Substitutions in a two-helix minibinder against a Bacteroidales DUF3368 protein

The target is a DUF3368 domain-containing protein from Bacteroidales, and the binder is a 65-residue minibinder.

Target sequence: MNITIGDINILFMLQDLNISAEFFALNFEFYITDLLINDIRKSNCKYSIDSFERDKKIHIKKLSIDELQEVISLGRCRKSCCIVETSAIWLAMKLNAIVLSDSKTIAKGQEEELVCQKTEWILTELLNQNIIKREKFEQLTNVLKTIRKKQ

Starting binder, the first parent: MSEKEEKEKFIEKLKSLLRFILDLMEEEGDENGEIYRAYLEILEPRAKDVFGIDLYEVLREVMNQ

Backbone model:
């Protein structure tokens, strides 16, 4: 199953929940655009994608000029998404992948026959694949609810 | 394809994209220059990394046409 990282906030949430290693142990193929990688590197976040990239846990798609034009054109049709979010949607369309994002903007992209999944789905998959136990799943679910109430 | 031919093809694609961006900004208005700058910030390192191209020199050529 192909999974596209939809925005940097999903990765920051995994870090806040301290489950980045568990996430990349899921039996999925993970993809990310170079635009989103650049946002991670520009952020004042201590999240390190480099080790997962080095271990081939995530595939980076470097957009060509032609592909970037396609992304910008797609963004005209989806005026609520920024170019970085649009690049993730574009990549998911090319790969027939699930888009991981907590963003309402990307959820509207389901009109283009994309499946969008949130952090809660990640926790369920970690439980289903026996990467975390039920106790940990319930703990993480409660922490996530607390974080979302503060948003 | 030679390195010179690849560079020339890349420059033509870059010009085409810059024209597309300029047309889009005209349609949406220049008061939203933050979007225009964001696109240029994305393009500048790509042009430099691939063939050492100065994006703003190419942009000036496009704007003079």
């Amino acid at each position: 199953m192909n999974i596209t990282i939809g925005d940097i906030n999903i990765l920051f949430m995994l870090q806040d929940l301290n489950i980045s290693a568990e996430f990349f142990a899921l039996n999925f193929e993970f993809y990310i655009t170079d635009l989103l990688i650049n946002d991670i590197r520009k952020s004042n976040c201590k999240y390190s994608i480099d080790s997962f990239e080095r271990d081939k846990k995530i595939h980076i798609k470097k957009l060509s000029i032609d592909e970037l034009q396609e992304v910008i054109s797609l963004g005209r049709c989806r005026k609520s998404c920024c170019i970085v979010e649009t690049s993730a949607i574009w990549l998911a369309m090319k790969l027939n992948a699930i888009v991981l994002s907590d963003s309402k903007t990307i959820a509207k992209g389901q009109e283009e026959e994309l499946v969008c999944q949130k952090t809660e789905w990640i926790l369920t998959e970690l439980l289903n694949q026996n990467i975390i136990k039920r106790e940990k799943f319930e703990q993480l679910t409660n922490v996530l609810k607390t974080i979302r109430k503060k948003q | 394809m030679s390195e010179k031919e690849e560079k020339e093809k890349f420059i033509e694609k870059l010009k085409s994209l810059l024209r597309f961006i300029l047309d889009l900004m005209e349609e949406e208005g220049d008061e939203n220059g933050e979007i225009y700058r964001a696109y240029l910030e994305i393009l500048e390192p790509r042009a430099k990394d691939v063939f050492g191209i100065d994006l703003y020199e190419v942009l000036r050529e496009v704007m003079n046409q």

Every structure and every change in binding described here was computed; none was measured.

Consequence of L14W plus S16H: weakened binding, by prediction. Both positions are on the binder's first helix, where Leu14 only grazed target Ile65 and Ser16 only grazed target Gln69. The mutant could not be placed on the target with confidence, so its new contacts cannot be read. Both replacements are much bulkier than the originals, and crowding is a possible reason. The parent was kept.

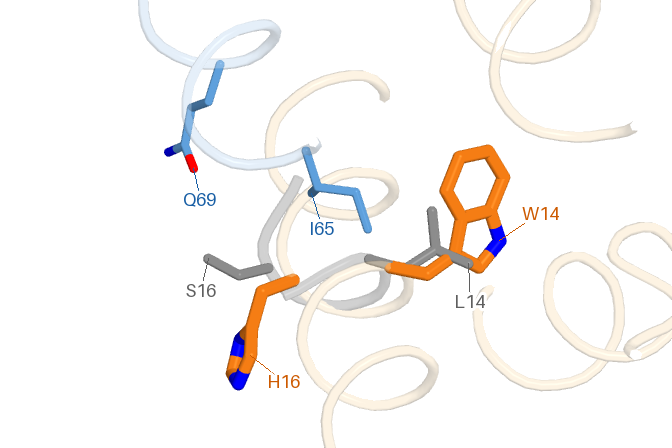
L14W and S16H near target Ile65 and Gln69, with the old side chains in gray, the new ones in orange and the target's residues in blue. Dashes in these pictures mark polar contacts in a single prediction; the text follows the consensus of the predictions, so the two can differ.

Note on F10Y plus E28I: predicted binding went up. Position 10, on the first helix, packed against target Ile65 as Phe and did the same as Tyr. Position 28, near the end of that helix, had no steady contact with the target either as Glu or as Ile. The contacts therefore do not explain the gain, and it cannot be divided between the two substitutions. This mutant, with Tyr10 and Ile28, became the parent.

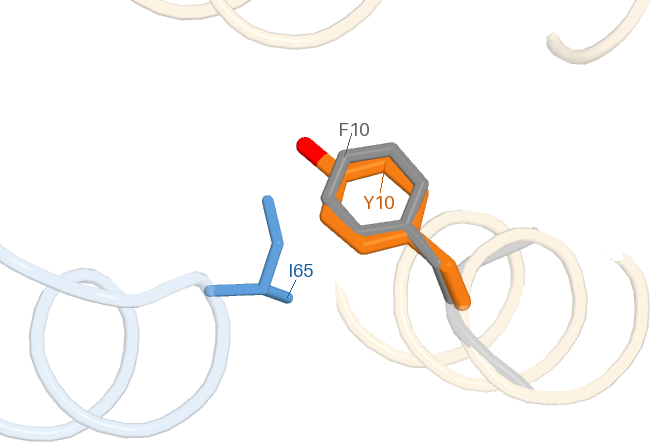
F10Y beside target Ile65.

Modeling suggested that, upon L17A plus A38L, the binder lost much of its affinity for the target. Leu17, on the first helix, had packed on target Ile65 and Gln69, while Ala38, on the second helix, had no steady contact. No trustworthy pose came out for the mutant. Ala is much smaller than Leu and probably gave up nonpolar surface against Ile65, though A38L may have done harm as well. The parent stayed.

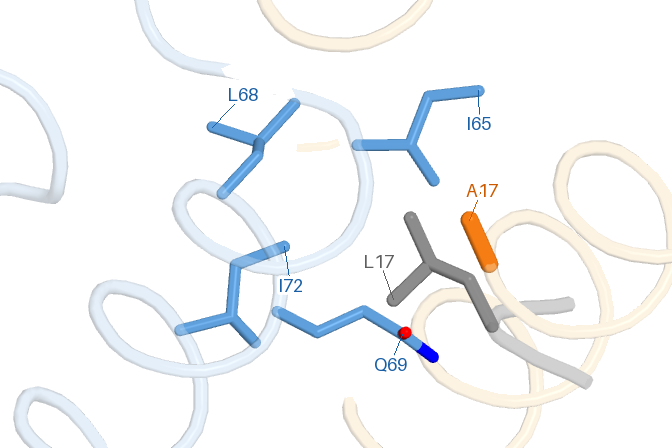
L17A, with target Ile65, Leu68, Gln69 and Ile72.

The binder was next altered by E27K plus R46Q. Its predicted grip on the target was thereby greatly loosened. In the parent, Glu27 on the first helix formed a salt bridge with target Arg76. Arg46 on the second helix did three things: it paired with target Asp34, its side chain hydrogen-bonded to the backbone of target Leu63, and it lay against target Leu68. The mutant's pose was too uncertain to show what replaced these contacts. E27K set a positive charge near Arg76, so repulsion is a likely contributor. The parent was unchanged.

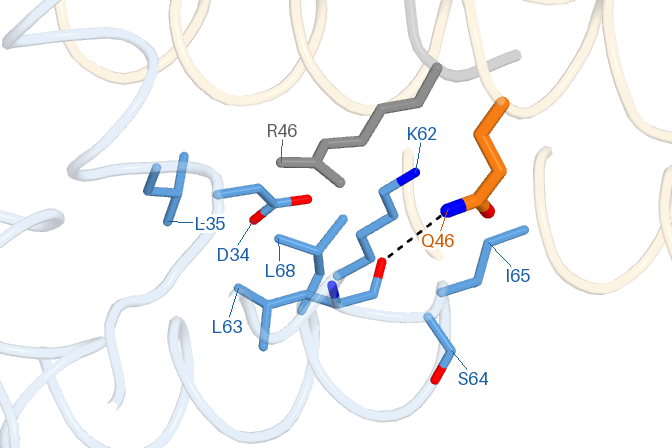
R46Q, with target Asp34, Leu35, Lys62, Leu63, Ser64, Ile65 and Leu68.

Scored next: A38L plus L43K. Verdict: a large predicted loss. Both positions are on the second helix. Ala38 had no steady contact, and Leu43 lightly touched target Ile65 and Leu68. The model did not settle on a reliable pose for the mutant. Lys43 would bring a charge to a largely nonpolar patch, which may have counted against it, but A38L was present too. The parent was retained.

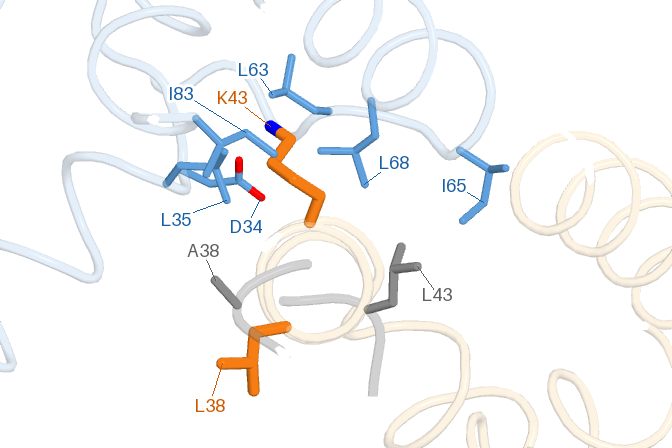
L43K and A38L laid onto the earlier design's pose, with target Asp34, Leu35, Leu63, Ile65, Leu68 and Ile83.

Consequence of F20W plus N32Y: weakened binding, again by prediction. On the first helix, Trp20 packed on target Gln69, Ile72 and Ser73, exactly as Phe20 had. On the second, position 32 had no steady contact as Asn or as Tyr. Elsewhere, binder Leu14 now packed on target Ile65, while binder Lys13 no longer packed on target Asp66. These small shifts do not clearly explain the result. The parent remained in place.

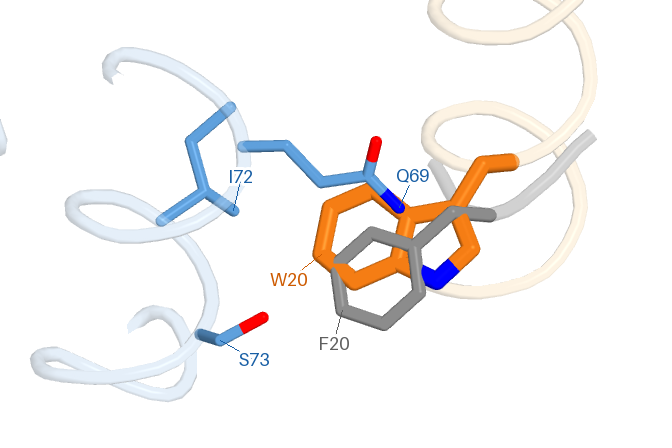
F20W, with target Gln69, Ile72 and Ser73.

Note on E27K plus R46M: predicted binding went down. Lys27 made no steady contact, so Glu27's salt bridge with target Arg76 was gone. Met46 lost the salt bridge with target Asp34 and the hydrogen bond to the backbone of target Leu63, keeping only light touches on target Leu63, Ile65 and Leu68. New packing by binder Leu14 on Ile65 and by binder Leu43 on Leu68 did not make up the difference. A likely reason is that Met has no polar group to replace what Arg46 supplied. The parent carried on.

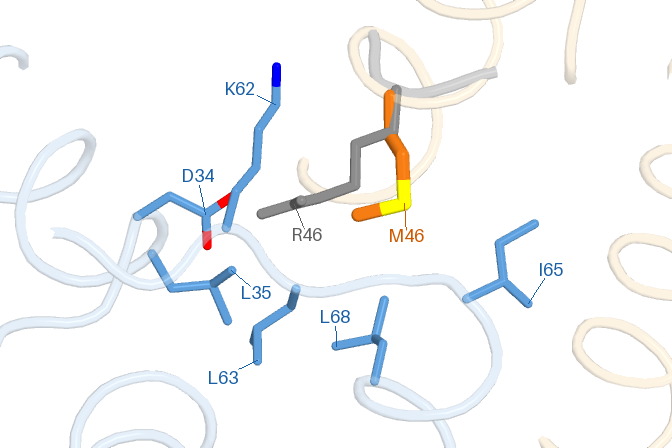
R46M, with target Asp34, Leu35, Lys62, Leu63, Ile65 and Leu68.

Modeling suggested that, upon L17Q plus E27R, the binder lost a great deal of affinity for the target. Leu17 had packed on target Ile65 and Gln69, and Glu27 had paired with target Arg76. The mutant had no dependable pose. Arg27 would face Arg76 with like charge, a probable source of repulsion, while Gln17 put a polar group where Leu had been. The two effects cannot be separated. The parent was kept.

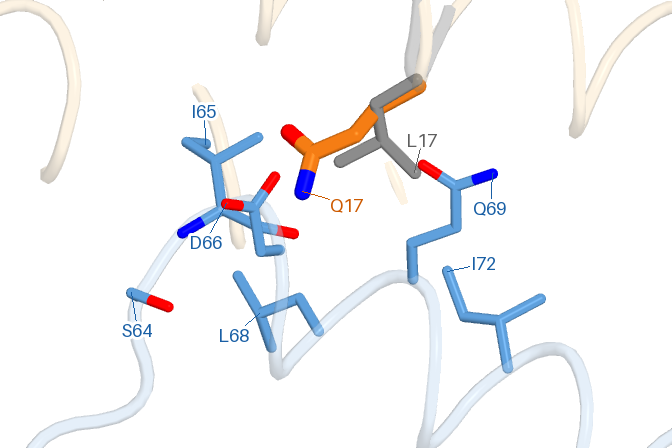
L17Q laid onto the earlier design's pose, with target Ser64, Ile65, Asp66, Leu68, Gln69 and Ile72.

The binder was then altered by R46Q plus D49E. Its predicted grip on the target was thereby loosened severely. Gln46 kept the side-chain hydrogen bond to the backbone of target Leu63, but lost the salt bridge with target Asp34 and the packing on target Leu68. Position 49, further along the second helix, touched nothing steadily before or after. Binder Leu17 and Tyr39 now packed on Leu68, and Leu14 on Ile65, while Phe20 lost target Ser73 and Ile42 lost target Ile83. This mixture of gains and losses does not account for so large a drop. The parent stayed.

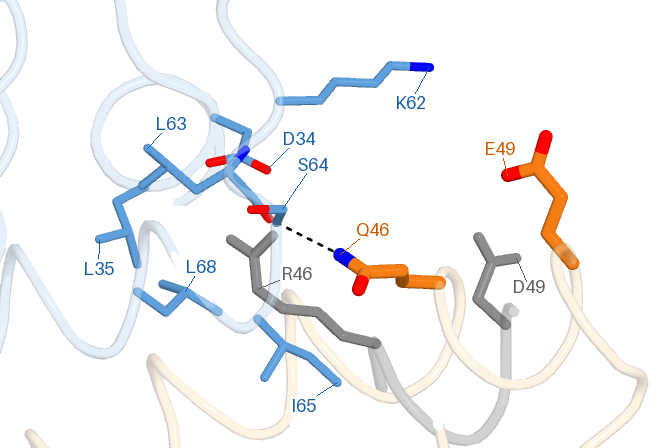
R46Q and D49E, with target Asp34, Leu35, Lys62, Leu63, Ser64, Ile65 and Leu68.

Scored next: Y10L plus D49E. Verdict: a large predicted loss. Leu10 still packed on target Ile65, as Tyr10 had, and binder Phe51 also came to rest on that residue. Position 49 again had no steady contact. Leu lacks an aromatic ring, which may matter at position 10, but D49E was present as well and the contacts alone do not decide it. The parent was unchanged.

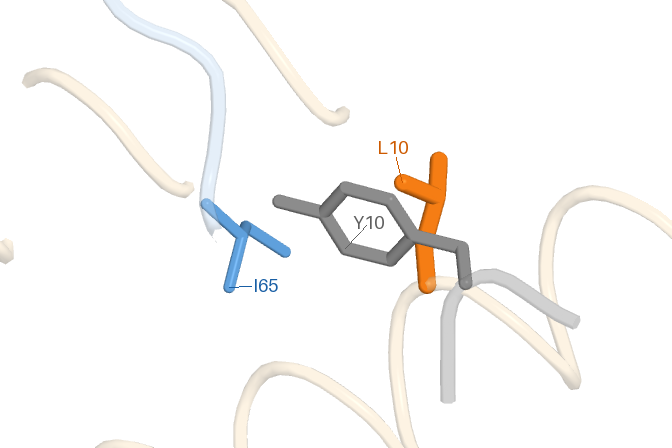
Y10L beside target Ile65.

Consequence of L14F plus I35L: much weaker binding, as predicted. Leu14 had only brushed target Ile65, and Ile35, on the second helix, had no steady contact. The mutant gave no pose firm enough to interpret. Phe is bulkier than Leu, so crowding at position 14 is possible, but I35L might equally be responsible. The parent was retained.

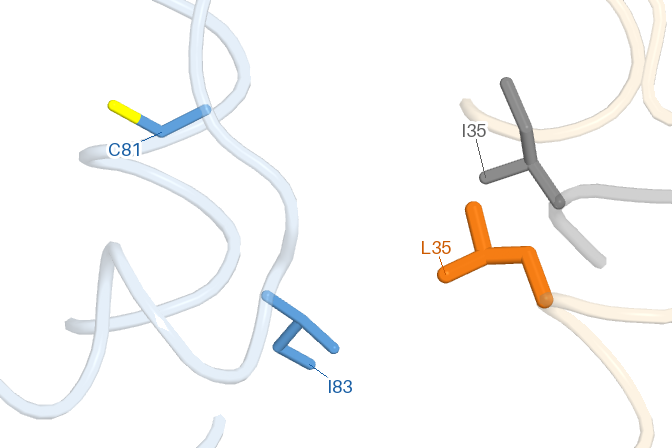
I35L, with target Cys81 and Ile83.

Note on Y39M plus R46V: predicted binding went down sharply. Tyr39, on the second helix, had packed on target Ile72 and Ile83, and Arg46 had held target Asp34 and the backbone of target Leu63. The mutant's placement was unreliable. Val46 can neither pair with Asp34 nor hydrogen-bond through its side chain, which probably hurt; Met39 also gave up an aromatic ring. The parent remained.

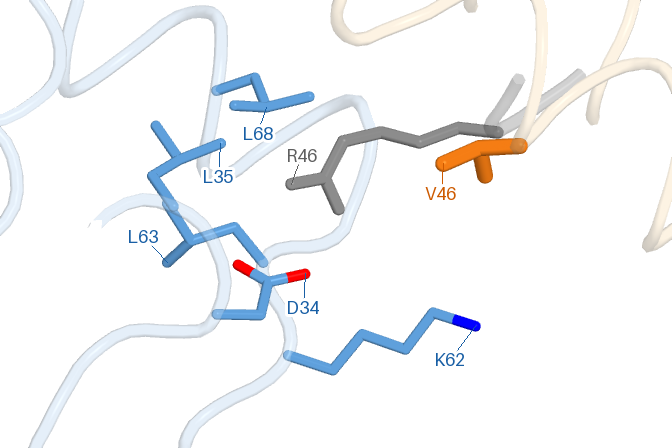
R46V laid onto the earlier design's pose, with target Asp34, Leu35, Lys62, Leu63 and Leu68.

Modeling suggested that, upon L24M plus R46K, the binder lost affinity for the target. Met24, on the first helix, kept Leu24's packing on target Arg76 and added target Ile72. Lys46 kept both the salt bridge with target Asp34 and the hydrogen bond to the backbone of target Leu63, but packed on Leu63 instead of Leu68. With so much preserved, the contacts offer no convincing reason for the loss. The parent carried on.

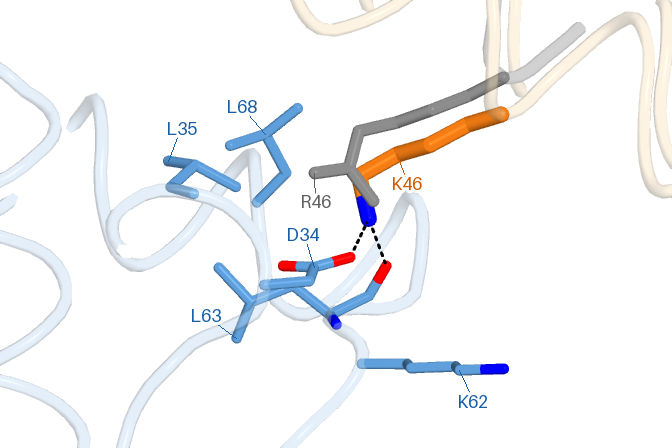
R46K, with target Asp34, Leu35, Lys62, Leu63 and Leu68.

The binder was next altered by N32Y plus R46Q. Its predicted grip on the target was thereby tightened. Gln46 kept the side-chain hydrogen bond to the backbone of target Leu63 while giving up target Asp34 and Leu68. Tyr32 made no steady contact. The binder's pose shifted: Leu14 now packed on target Ile65, Leu17 on target Leu68 and Ile35 on target Ile72, while Phe20 lost Ser73 and Ile42 lost Ile83. R46Q had come with large losses alongside E27K and D49E, so its effect seems to depend on its partners, and the gain belongs to the pair. This mutant became the parent.

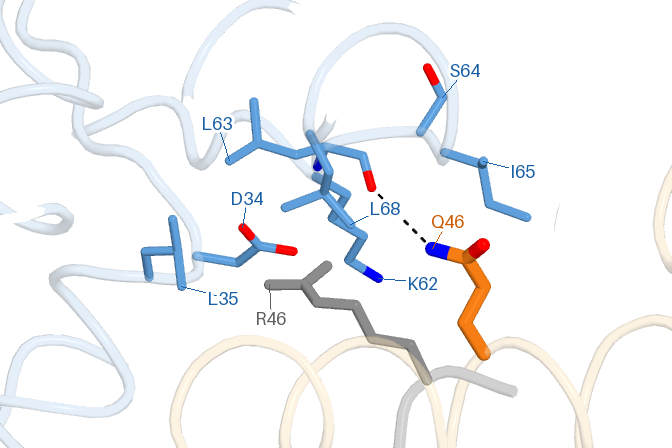
R46Q, with target Asp34, Leu35, Lys62, Leu63, Ser64, Ile65 and Leu68.

Scored next: A38G plus Y39E. Verdict: a large predicted loss. In the new parent, Tyr39 packed on target Leu35, Leu68, Ile72 and Ile83, and its side chain hydrogen-bonded to the backbone of Leu68 and Ile72. Ala38 lightly touched Leu35 and Ile83. No sound pose was found for the mutant. Glu39 would place a negative charge among those nonpolar side chains, a likely penalty, though A38G cannot be cleared. The parent was kept.

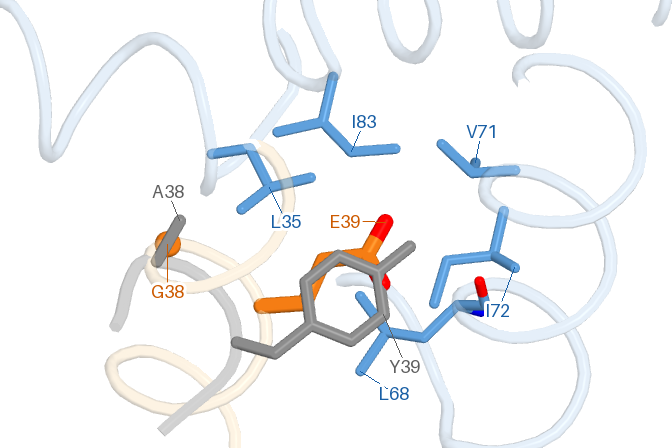
Y39E and A38G laid onto the earlier design's pose, with target Leu35, Leu68, Val71, Ile72 and Ile83.

Consequence of F20W plus I28E: strengthened binding, by prediction. Trp20 packed on target Gln69 and Ile72, as Phe20 had. Glu28 formed a salt bridge with target Arg76, where Ile28 had touched nothing steadily. Elsewhere, binder Tyr32 hydrogen-bonded to Arg76, binder Glu41 hydrogen-bonded to target Asn38, and binder Ile42 packed on Asn38. The opposite charges of Glu28 and Arg76 offer a plausible reason, but F20W came along and may have shared in the gain. This mutant became the parent.

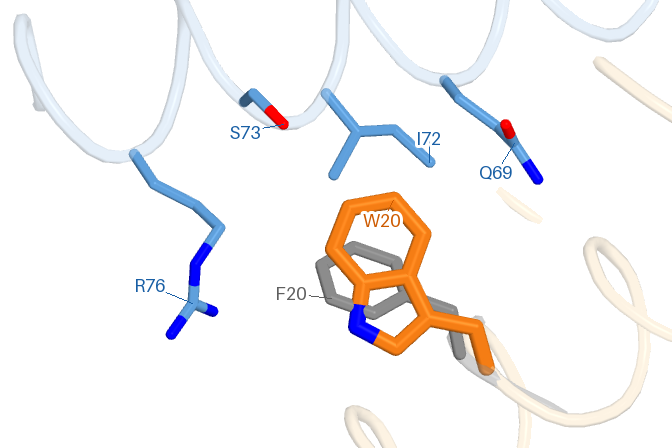
F20W, with target Gln69, Ile72, Ser73 and Arg76.

Note on L24T plus A38E: predicted binding went down by a wide margin. Leu24 had lightly touched target Ile72 and Arg76, and Ala38 had lightly touched target Leu35 and Asn38. The mutant's pose could not be trusted. Such slight contacts do not explain so large a loss, and neither substitution can be singled out. The parent stayed.

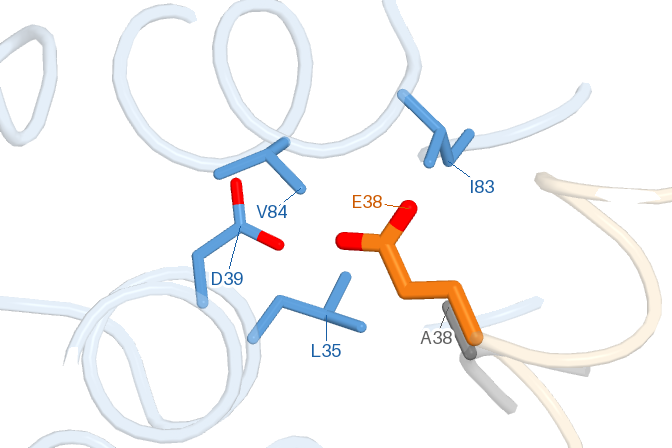
A38E laid onto the earlier design's pose, with target Leu35, Asp39, Ile83 and Val84.

Modeling suggested that, upon Y39F plus L43K, the binder lost much of its affinity for the target. Phe39 kept packing on target Leu68 but lost target Leu35, Ile72 and Ile83, along with the hydrogen bond to the backbone of Leu68, since Phe has no hydroxyl. Lys43 exchanged packing on Leu68 for packing on target Ile65 and a side-chain hydrogen bond to the backbone of target Leu63. Binder Trp20 gained target Ser73 and Tyr32 packed on target Arg76, but Ile42 lost Leu68. The reduced nonpolar contact around Leu68 probably contributed. The parent was unchanged.

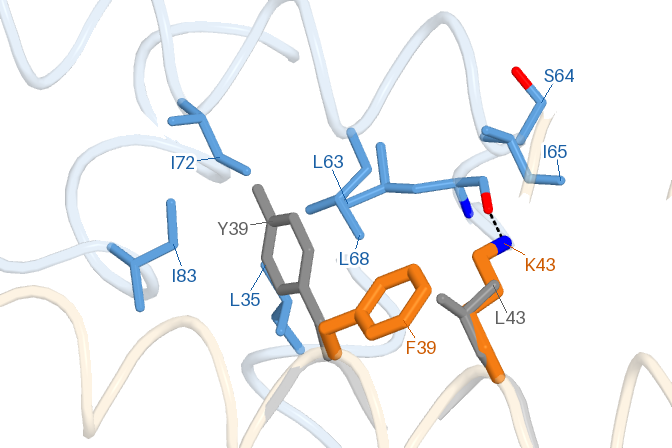
Y39F and L43K, with target Leu35, Leu63, Ser64, Ile65, Leu68, Ile72 and Ile83.

The best design overall was therefore the F20W plus I28E mutant, predicted to bind far better than the starting binder. It differs from the start by F10Y, F20W, N32Y and R46Q; position 28 had returned to its original Glu.

Final binder: MSEKEEKEKYIEKLKSLLRWILDLMEEEGDEYGEIYRAYLEILEPQAKDVFGIDLYEVLREVMNQ

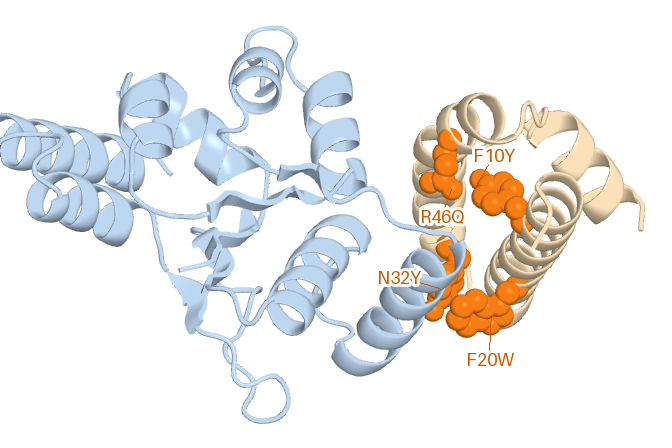
The whole final complex, with the target in pale blue, the binder in pale orange and the side chains that differ from the start as orange spheres.

The predictions favor a binder that lays nonpolar side chains along target Ile65, Leu68 and Ile72 and places polar groups at the edges. On the first helix, that means an aromatic residue at position 10, Leu at 14 and 17, and Phe or Trp at 20. On the second, it means Tyr at 39 and Leu at 43, with Ile42 reaching target Leu35 and Leu68. Tyr39 combines broad packing with a hydrogen bond, and Met, Glu and Phe there all came with large predicted losses. Lys13, paired with target Asp66, and Ile42 were never varied, so their value is inferred from contacts alone.

Target Arg76 appears to want a negative charge nearby. Lys or Arg at position 27 accompanied a loss each time. Glu28 supplies that charge in the final design, though position 28 is ambiguous, because replacing Glu with Ile was also part of a gain. At position 46, Gln can hold the backbone of target Leu63, but it helped only alongside N32Y; Met and Val, which cannot make that bond through their side chains, are best avoided.

The predictions also favor leaving Ala38 alone, since Leu, Gly and Glu all fared badly there, and keeping bulkier aromatics out of position 14. D49E appeared only in mutants with large losses. Nearly all of these lessons come from paired substitutions, so they are leads for single-substitution tests rather than settled rules.